Interviewer: What is the target, and where does the binder sit?

Designer: It is S-ribosylhomocysteine lyase from Eubacteriales. A 69-residue minibinder lays its first and third helices across the target's strands and neighbouring loops. All structures and binding effects here are computed, with nothing measured.

Interviewer: The target sequence is: MERIASFCVDHTKLLPGMYLSRQDGPNGEIRTWDIRMKRPNQGQYLSSAAAHTLEHLFATYARNSKYSEGVVYVGPMGCLTGFYLLTTGLSDAEALDLVRSAFLWMASYEGEIPGASAVECGNYLLMDPIAARAEAAAMLPILNALDADHLRY

The starting binder is: RHAKEYESPLDFVMYVTRDVVEEYDESEDEILQRTLDTIAENGLPHLSPAMLEATKRLVKIFMKAKANQ

A model of the two together, with the target as the first chain:
Amino acid sequence: MERIASFCVDHTKLLPGMYLSRQDGPNGEIRTWDIRMKRPNQGQYLSSAAAHTLEHLFATYARNSKYSEGVVYVGPMGCLTGFYLLTTGLSDAEALDLVRSAFLWMASYEGEIPGASAVECGNYLLMDPIAARAEAAAMLPILNALDADHLRY
Amino acid sequence: RHAKEYESPLDFVMYVTRDVVEEYDESEDEILQRTLDTIAENGLPHLSPAMLEATKRLVKIFMKAKANQ
């Protein structure tokens, strides 16, 4: 049984950042981005309420961005140390621009959380916009320091 | 194949979508329905809205790639 790509990454050395995790499809056109917000296995992780709030905001932003047609999926990791973003047809620079722009918007957004109603969401009470804003803001200097030519583990 | 054999629900959805698109020459709607039925029958009976949208987009991507081969 072959090891999956996520098992081949040394999580003890992984720093917050943005990394191409894997490629899928006949021409590798579906790219999975590891948006790592917390060092794995260091006891630091997103609260469930913050992650759930960020999930709604990030997905809403990505789907309304100029990159919308290239967004396949946005969602938090099960370990709550970051997010996955799946893209198609976006360059490394475009994917980084999307993520930078989304986190900048989330760091300053004070409006109603999109989809946070009983009809639209399975647990609309599990939200923490203050924590979500703080987590997004903490990621900004990390994302701004990245180089689109070095988005690899 | 069962959903629990994969690293994540998203990995399973991607695998099923690719397999159905490669195996059948049907319309996009028919491929989508087969994909959703297979997913439901094999361990993920309820997809979130985000996963459902992702599945729809994956069907389009894989069908376009197949057509261009």
């Amino acid at each position: 049984m072959e090891r999956i790509a996520s098992f081949c990454v040394d999580h003890t050395k992984l720093l917050p950042g943005m990394y191409l995790s894997r490629q899928d499809g006949p021409n590798g056109e579906i790219r999975t981005w590891d948006i790592r917000m917390k060092r794995p296995n260091q006891g630091q992780y997103l609260s469930s309420a913050a992650a759930h709030t960020l999930e709604h905001l990030f997905a809403t932003y990505a789907r309304n961005s100029k990159y919308s047609e290239g967004v396949v999926y946005v969602g938090p990791m099960g370990c709550l140390t970051g997010f996955y973003l799946l893209t198609t047809g976006l360059s490394d620079a475009e994917a980084l621009d999307l993520v930078r722009s989304a986190f900048l918007w989330m760091a300053s957004y004070e409006g109603e959380i999109p989809g946070a109603s009983a009809v639209e969401c399975g647990n609309y009470l599990l939200m923490d916009p203050i924590a979500a804003r703080a987590e997004a803001a903490a990621m900004l200097p990390i994302l701004n320091a990245l180089d689109a030519d070095h988005l690899r583990y | 194949r069962h959903a629990k054999e994969y690293e994540s629900p998203l990995d399973f959805v991607m695998y099923v979508t690719r397999d159905v698109v490669e195996e059948y020459d049907e319309s996009e709607d028919e491929i989508l329905q087969r994909t959703l039925d297979t997913i439901a029958e094999n361990g993920l009976p309820h997809l979130s809205p985000a996963m459902l949208e992702a599945t729809k987009r994956l069907v389009k991507i894989f069908m376009k790639a197949k057509a261009n081969q």

Call the best design so far the parent sequence. Binder Leu58, in helix 3, touches target Val72. Does Leu58 to Trp give better affinity?

Designer: No, far poorer predicted affinity. No reliable complex emerges, perhaps because the indole is too bulky here.

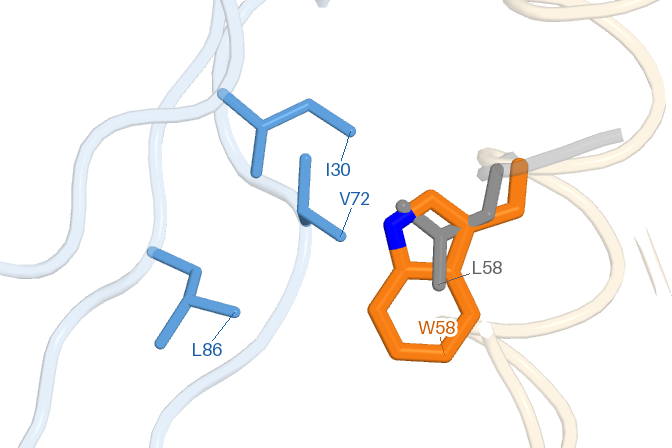
Leu58 to Trp near target Ile30, Val72 and Leu86, with the old side chain gray, the new orange and target residues blue. Here and below, any dashes link polar atoms that lie close in one sampled model; a bond that most other predictions lack is treated as absent in the text.

Interviewer: Binder Leu10, in helix 1, rests against target Tyr73 and Leu86. Does the Leu10 to Phe design bind less or more avidly?

Designer: Less avidly, by prediction. Phenylalanine keeps both partners and adds target Val72, so the contacts alone don't explain the loss.

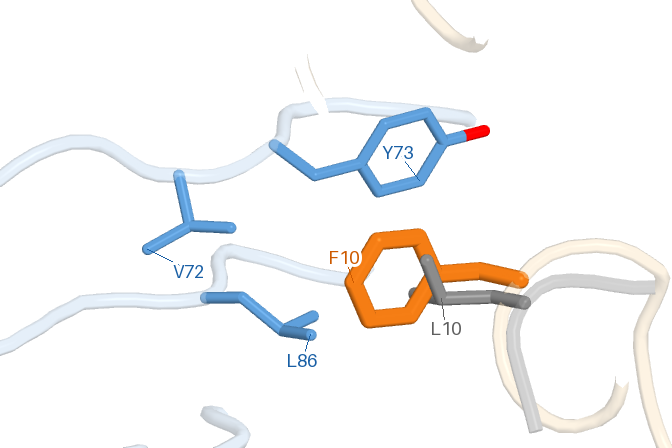
Leu10 to Phe beside target Val72, Tyr73 and Leu86.

Interviewer: Binder Arg18, in helix 1, has no lasting target contact. Does Arg18 to Tyr weaken or strengthen the association?

Designer: Neither, as modelled. Tyrosine reaches target Pro26, apparently adding little, and the substitution is not kept.

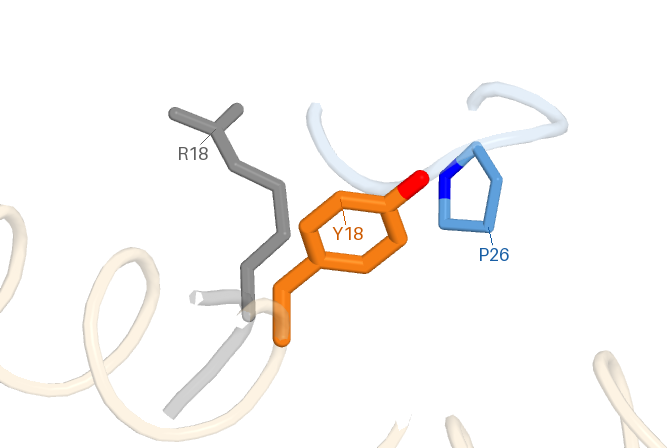
Arg18 to Tyr beside target Pro26.

Interviewer: Binder Ala54, in helix 3, sits against target Val72 and Tyr73. Is Ala54 to Ser likely to reinforce the interaction?

Designer: No, it is predicted to undermine it. Serine still touches target Tyr73 and hydrogen-bonds to target Arg63 and the Val72 backbone, but those bonds may not repay stripping water from its hydroxyl.

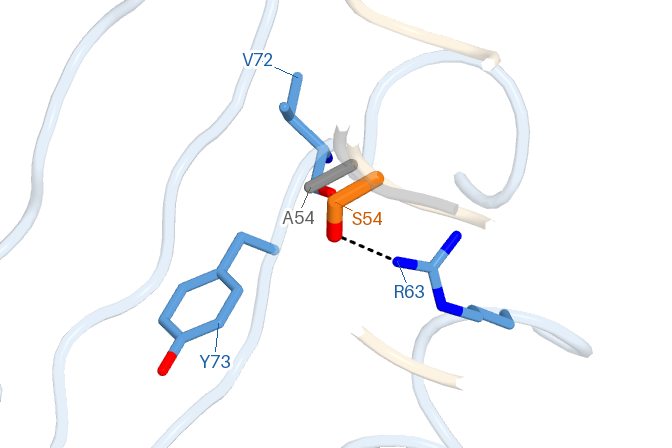
Ala54 to Ser with target Arg63, Val72 and Tyr73.

Interviewer: Binder Arg57, in helix 3, hydrogen-bonds to the target backbone at Ser68 and Val71 and lies against the target's like-charged Arg63. Does Arg57 to Phe improve affinity?

Designer: No, computed affinity is far poorer, with no dependable placement of the binder. Losing those hydrogen bonds probably outweighs any relief from repulsion.

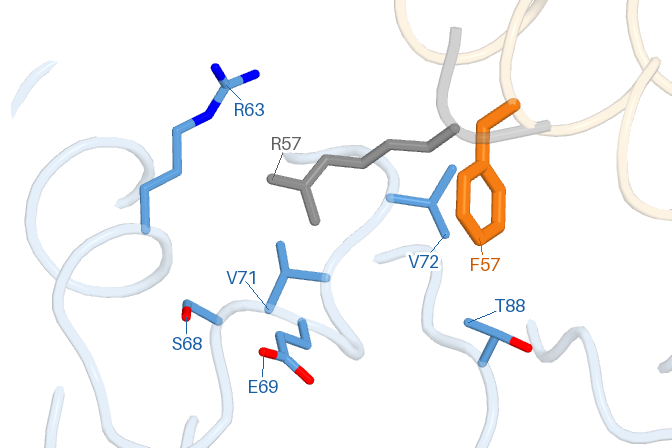
Arg57 to Phe near target Arg63, Ser68 and Val71.

Interviewer: Back at binder Leu10, against target Tyr73 and Leu86, does Leu10 to Tyr bind less or more avidly than the parent sequence?

Designer: Less avidly, the prediction says. Both contacts persist, so, as with phenylalanine, a flat ring may fit less well than branched leucine.

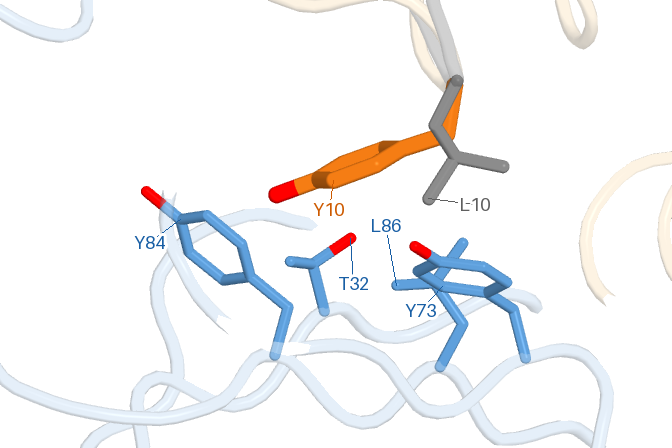
Leu10 to Tyr among target Thr32, Tyr73, Tyr84 and Leu86.

Interviewer: Binder Glu7, in a loop, touches target Ile4 and hydrogen-bonds to target Ser6. Does Glu7 to Arg weaken or strengthen the association?

Designer: It is expected to do neither. Arginine finds no stable partner, while binder Tyr15 gains a hydrogen bond to target Arg22. The glutamate's contacts seem dispensable.

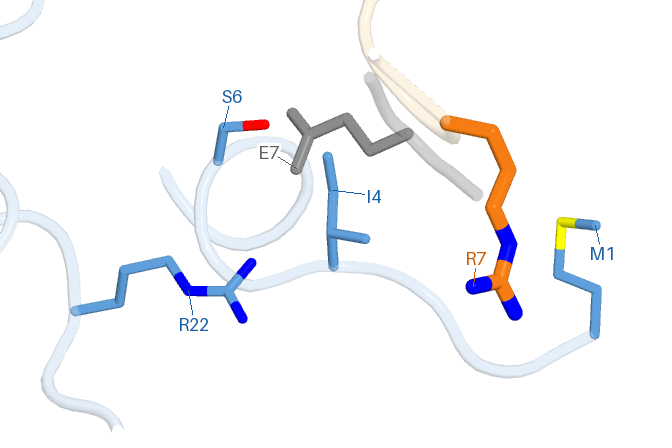
Glu7 to Arg near target Ile4, Ser6 and Arg22.

Interviewer: Would Glu7 to Lys, at that same contact with target Ile4 and Ser6, reinforce the interaction?

Designer: No, predicted binding stays about level. Lysine makes no lasting contact, and binder Phe62 loses target Gly25. Charge at position 7 appears to matter little.

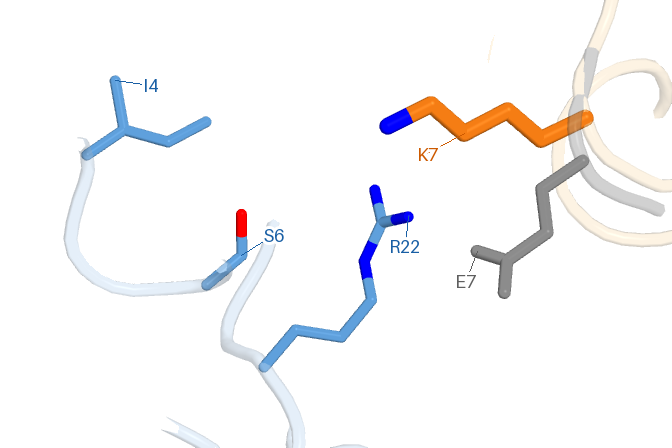
Glu7 to Lys near target Ile4, Ser6 and Arg22.

Interviewer: Neither binder Arg18 nor Thr35, in helix 2, consistently touches the target. Does Arg18 to Tyr together with Thr35 to Ala give better affinity?

Designer: Yes, better predicted affinity, and this becomes the parent sequence. Tyr18 meets target Pro26, Ala35 stays off the interface, and binder Phe62 loses target Gly25. Since Tyr18 alone is neutral, alanine may help by favoring the helix, either independently or in combination with it.

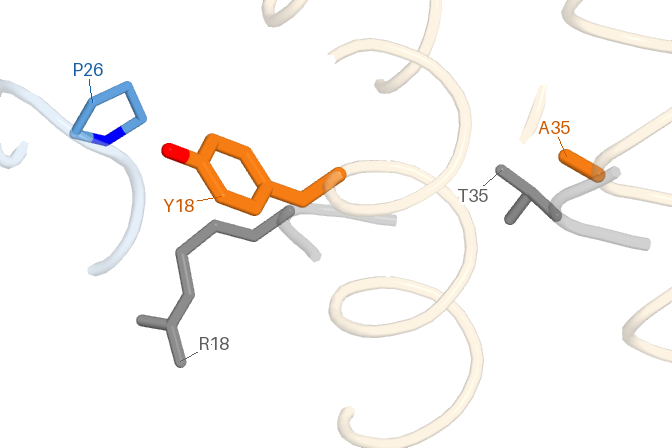
Arg18 to Tyr and Thr35 to Ala, with target Pro26.

Interviewer: Binder Phe62, in helix 3, now touches target Pro26 and Ile30. Does the Phe62 to Val design bind less or more avidly?

Designer: Less avidly, as computed. Valine loses both contacts, probably for lack of reach. Among other shifts, binder Tyr18 trades target Pro26 for Asp24 and Gly25, and binder Ala50 leaves target Tyr73.

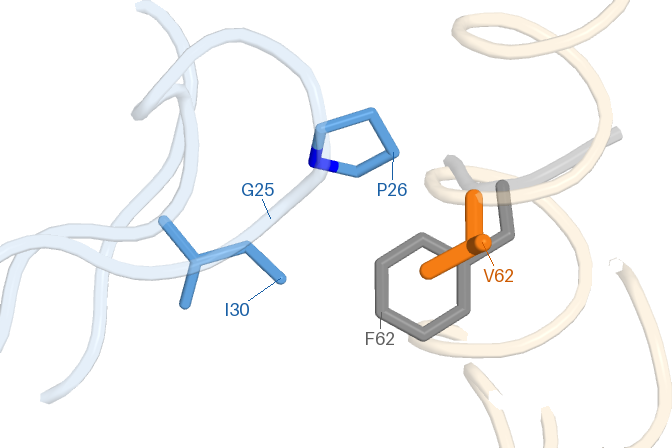
Phe62 to Val near target Gly25, Pro26 and Ile30.

Interviewer: Does Phe62 to Trp, replacing that same ring on target Pro26 and Ile30, weaken or strengthen the association?

Designer: It strengthens the modelled association and is carried forward. Tryptophan lies against target Gly25, Glu29 and Ile30, and its broader ring plausibly covers this loop edge better.

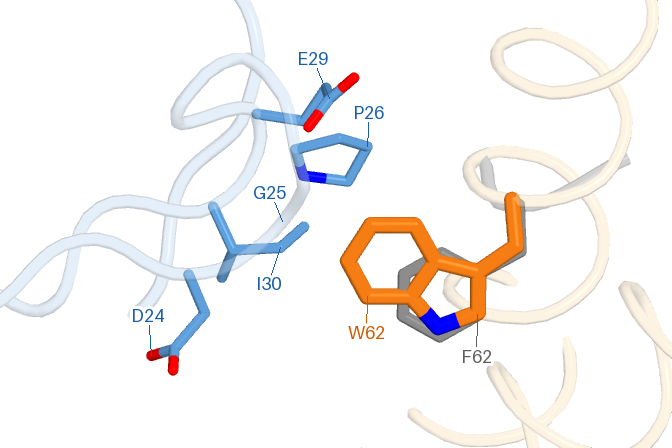
Phe62 to Trp with target Gly25, Pro26, Glu29 and Ile30.

Interviewer: Binder Arg57 still bonds to the target backbone at Ser68 and Val71. Is Arg57 to Tyr likely to reinforce the interaction?

Designer: No, it is predicted to undermine it severely. No convincing bound arrangement appears, suggesting that a ring with a hydroxyl cannot replace arginine's hydrogen-bond donors.

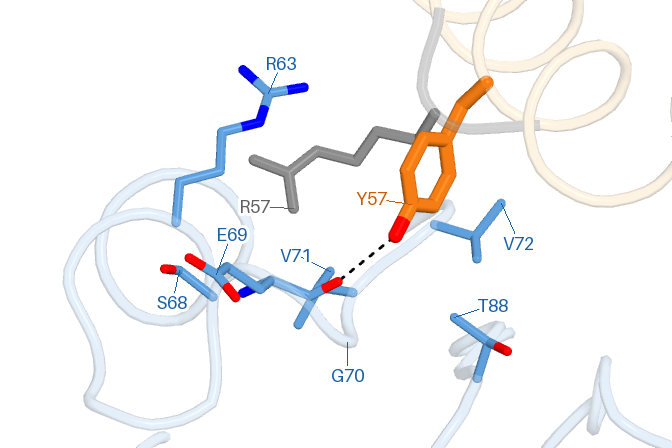
Arg57 to Tyr near target Ser68, Glu69 and Val71.

Interviewer: Binder Glu22, in helix 1, has no regular target partner. Does Glu22 to Met give better affinity?

Designer: No, about equal predicted affinity. Methionine finds no partner either, so the position presumably lies outside the interface.

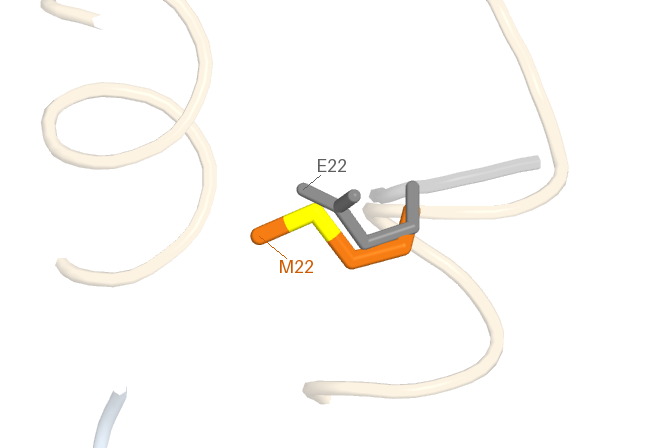
Glu22 to Met, with no target residue close enough to draw.

Interviewer: What about Arg57 to Glu, reversing the charge that meets the target backbone at Ser68 and Val71: less or more avid binding?

Designer: Far less avid by prediction, and the binder's position becomes uncertain. Glutamate cannot donate hydrogen bonds to backbone carbonyls, which probably accounts for it.

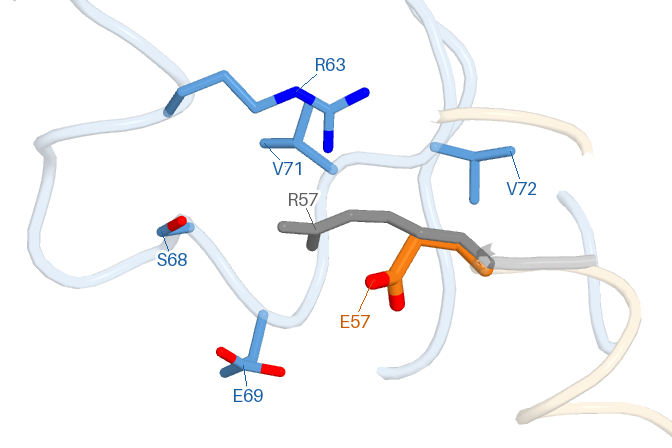
Arg57 to Glu, laid onto the earlier design's pose, near target Arg63, Ser68 and Val71.

Interviewer: Binder Glu7 now forms a salt bridge with target Arg22, besides contacting target Ile4 and Ser6. Does Glu7 to Asp weaken or strengthen the association?

Designer: Neither, as modelled. The shorter aspartate retains only target Ile4, again suggesting that these polar contacts contribute little.

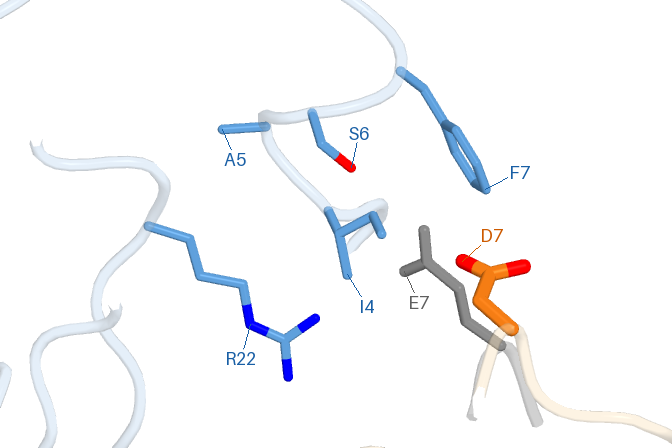
Glu7 to Asp near target Ile4, Ser6 and Arg22.

Interviewer: Binder Met14, in helix 1, leans on target Asp24. Is Met14 to Ile likely to reinforce the interaction?

Designer: Yes, reinforcement is predicted, and it joins the parent sequence. Isoleucine touches target Asp24 and Leu86, perhaps fitting the strands more snugly. Binder Leu10 gains target Tyr84, binder Tyr18 gains target Gly25, and binder Arg57 moves a backbone bond from target Ser68 to Glu69.

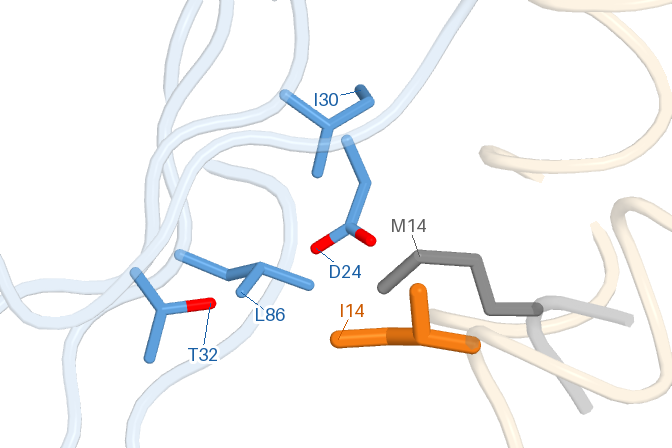
Met14 to Ile among target Asp24, Ile30, Thr32 and Leu86.

Interviewer: Binder Leu10 now nestles among target Tyr73, Tyr84 and Leu86. Does Leu10 to Ala improve affinity?

Designer: No, expected affinity is far poorer. Alanine keeps only target Tyr73, probably leaving a hydrophobic gap. Losses elsewhere include binder Arg57's bond to target Glu69.

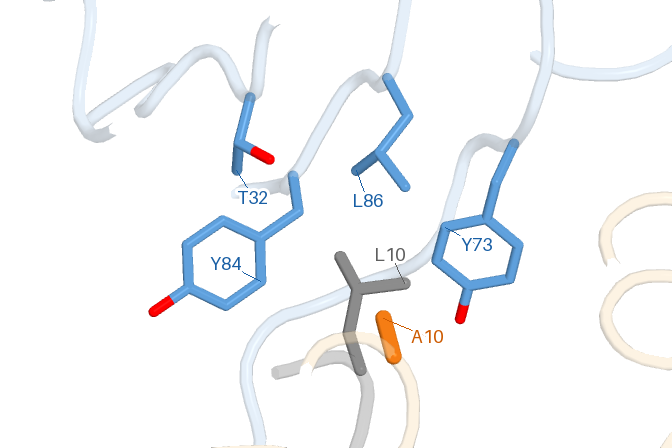
Leu10 to Ala among target Tyr73, Tyr84 and Leu86.

Interviewer: Binder Tyr15, in helix 1, lies against target Arg22 and hydrogen-bonds to it. Does the Tyr15 to Phe design bind less or more avidly?

Designer: About equally avidly, as computed. Phenylalanine loses the contact, implying that tyrosine's hold is worth little.

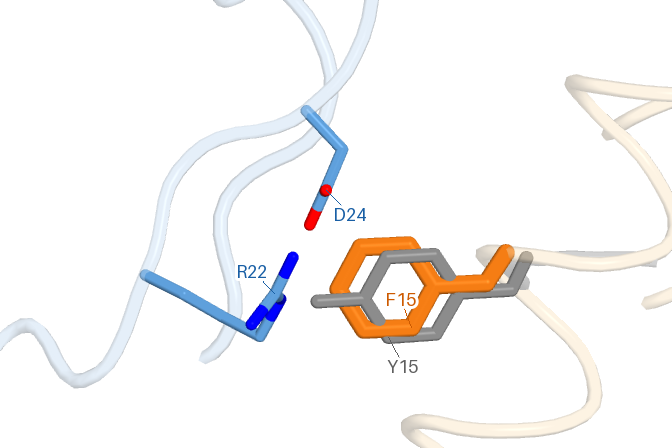
Tyr15 to Phe near target Arg22 and Asp24.

Interviewer: Does Tyr15 to Asp, at that same contact with target Arg22, weaken or strengthen the association?

Designer: It strengthens the predicted association and is kept. Aspartate forms a salt bridge with target Arg22, which seems to outweigh the nearby like charge of target Asp24. Other contacts shift too: binder Glu7 and Ser8 gain target His11 and Tyr84 respectively, while binder Leu10 and Tyr18 lose target Leu86 and Pro26.

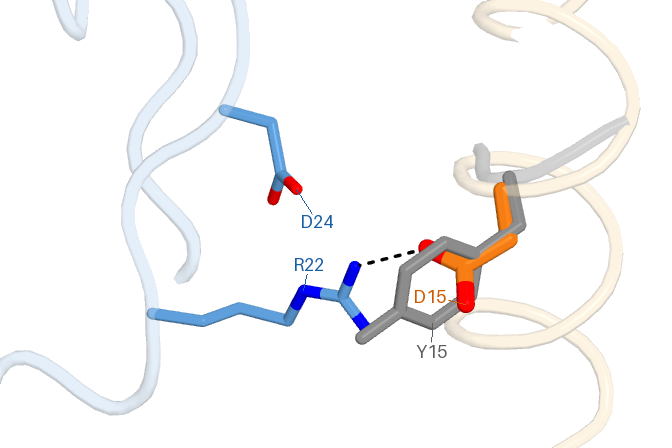
Tyr15 to Asp near target Arg22 and Asp24.

Interviewer: Which design ranks best overall?

Designer: The one combining Met14 to Ile, Tyr15 to Asp, Arg18 to Tyr, Thr35 to Ala and Phe62 to Trp. It is predicted to bind far better than the start, with a confidently modelled interface.

Its sequence is: RHAKEYESPLDFVIDVTYDVVEEYDESEDEILQRALDTIAENGLPHLSPAMLEATKRLVKIWMKAKANQ

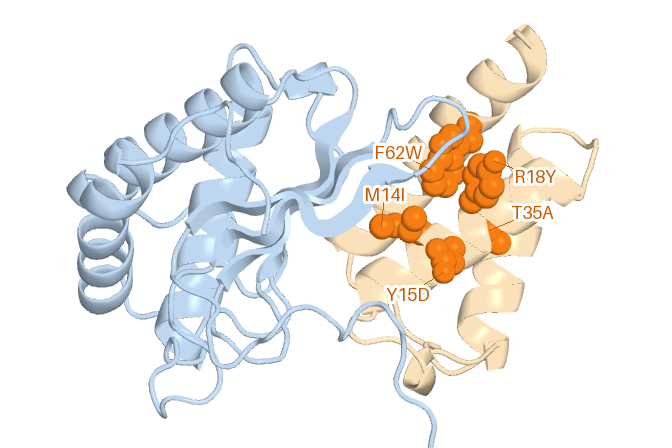
The whole final complex, with the target pale blue, the binder pale orange and side chains differing from the start as orange spheres.

Interviewer: What does this target want from a binder?

Designer: On helix 3, the predictions favor arginine at 57 to bond with the target backbone, alanine at 54 and leucine at 58 against the strands, and tryptophan at 62 beside target Ile30. On helix 1, they favor aliphatic Leu10 and Ile14, plus Asp15, which joins binder Asp11 in pairing with target Arg22. Binder Tyr18 and Ala35 are favored as a pair, while positions 7 and 22 tolerate the substitutions tried.

They disfavor an aromatic ring or an acid at 57, tryptophan at 58 and alanine at 10 most strongly, followed by rings at 10, serine at 54 and valine at 62.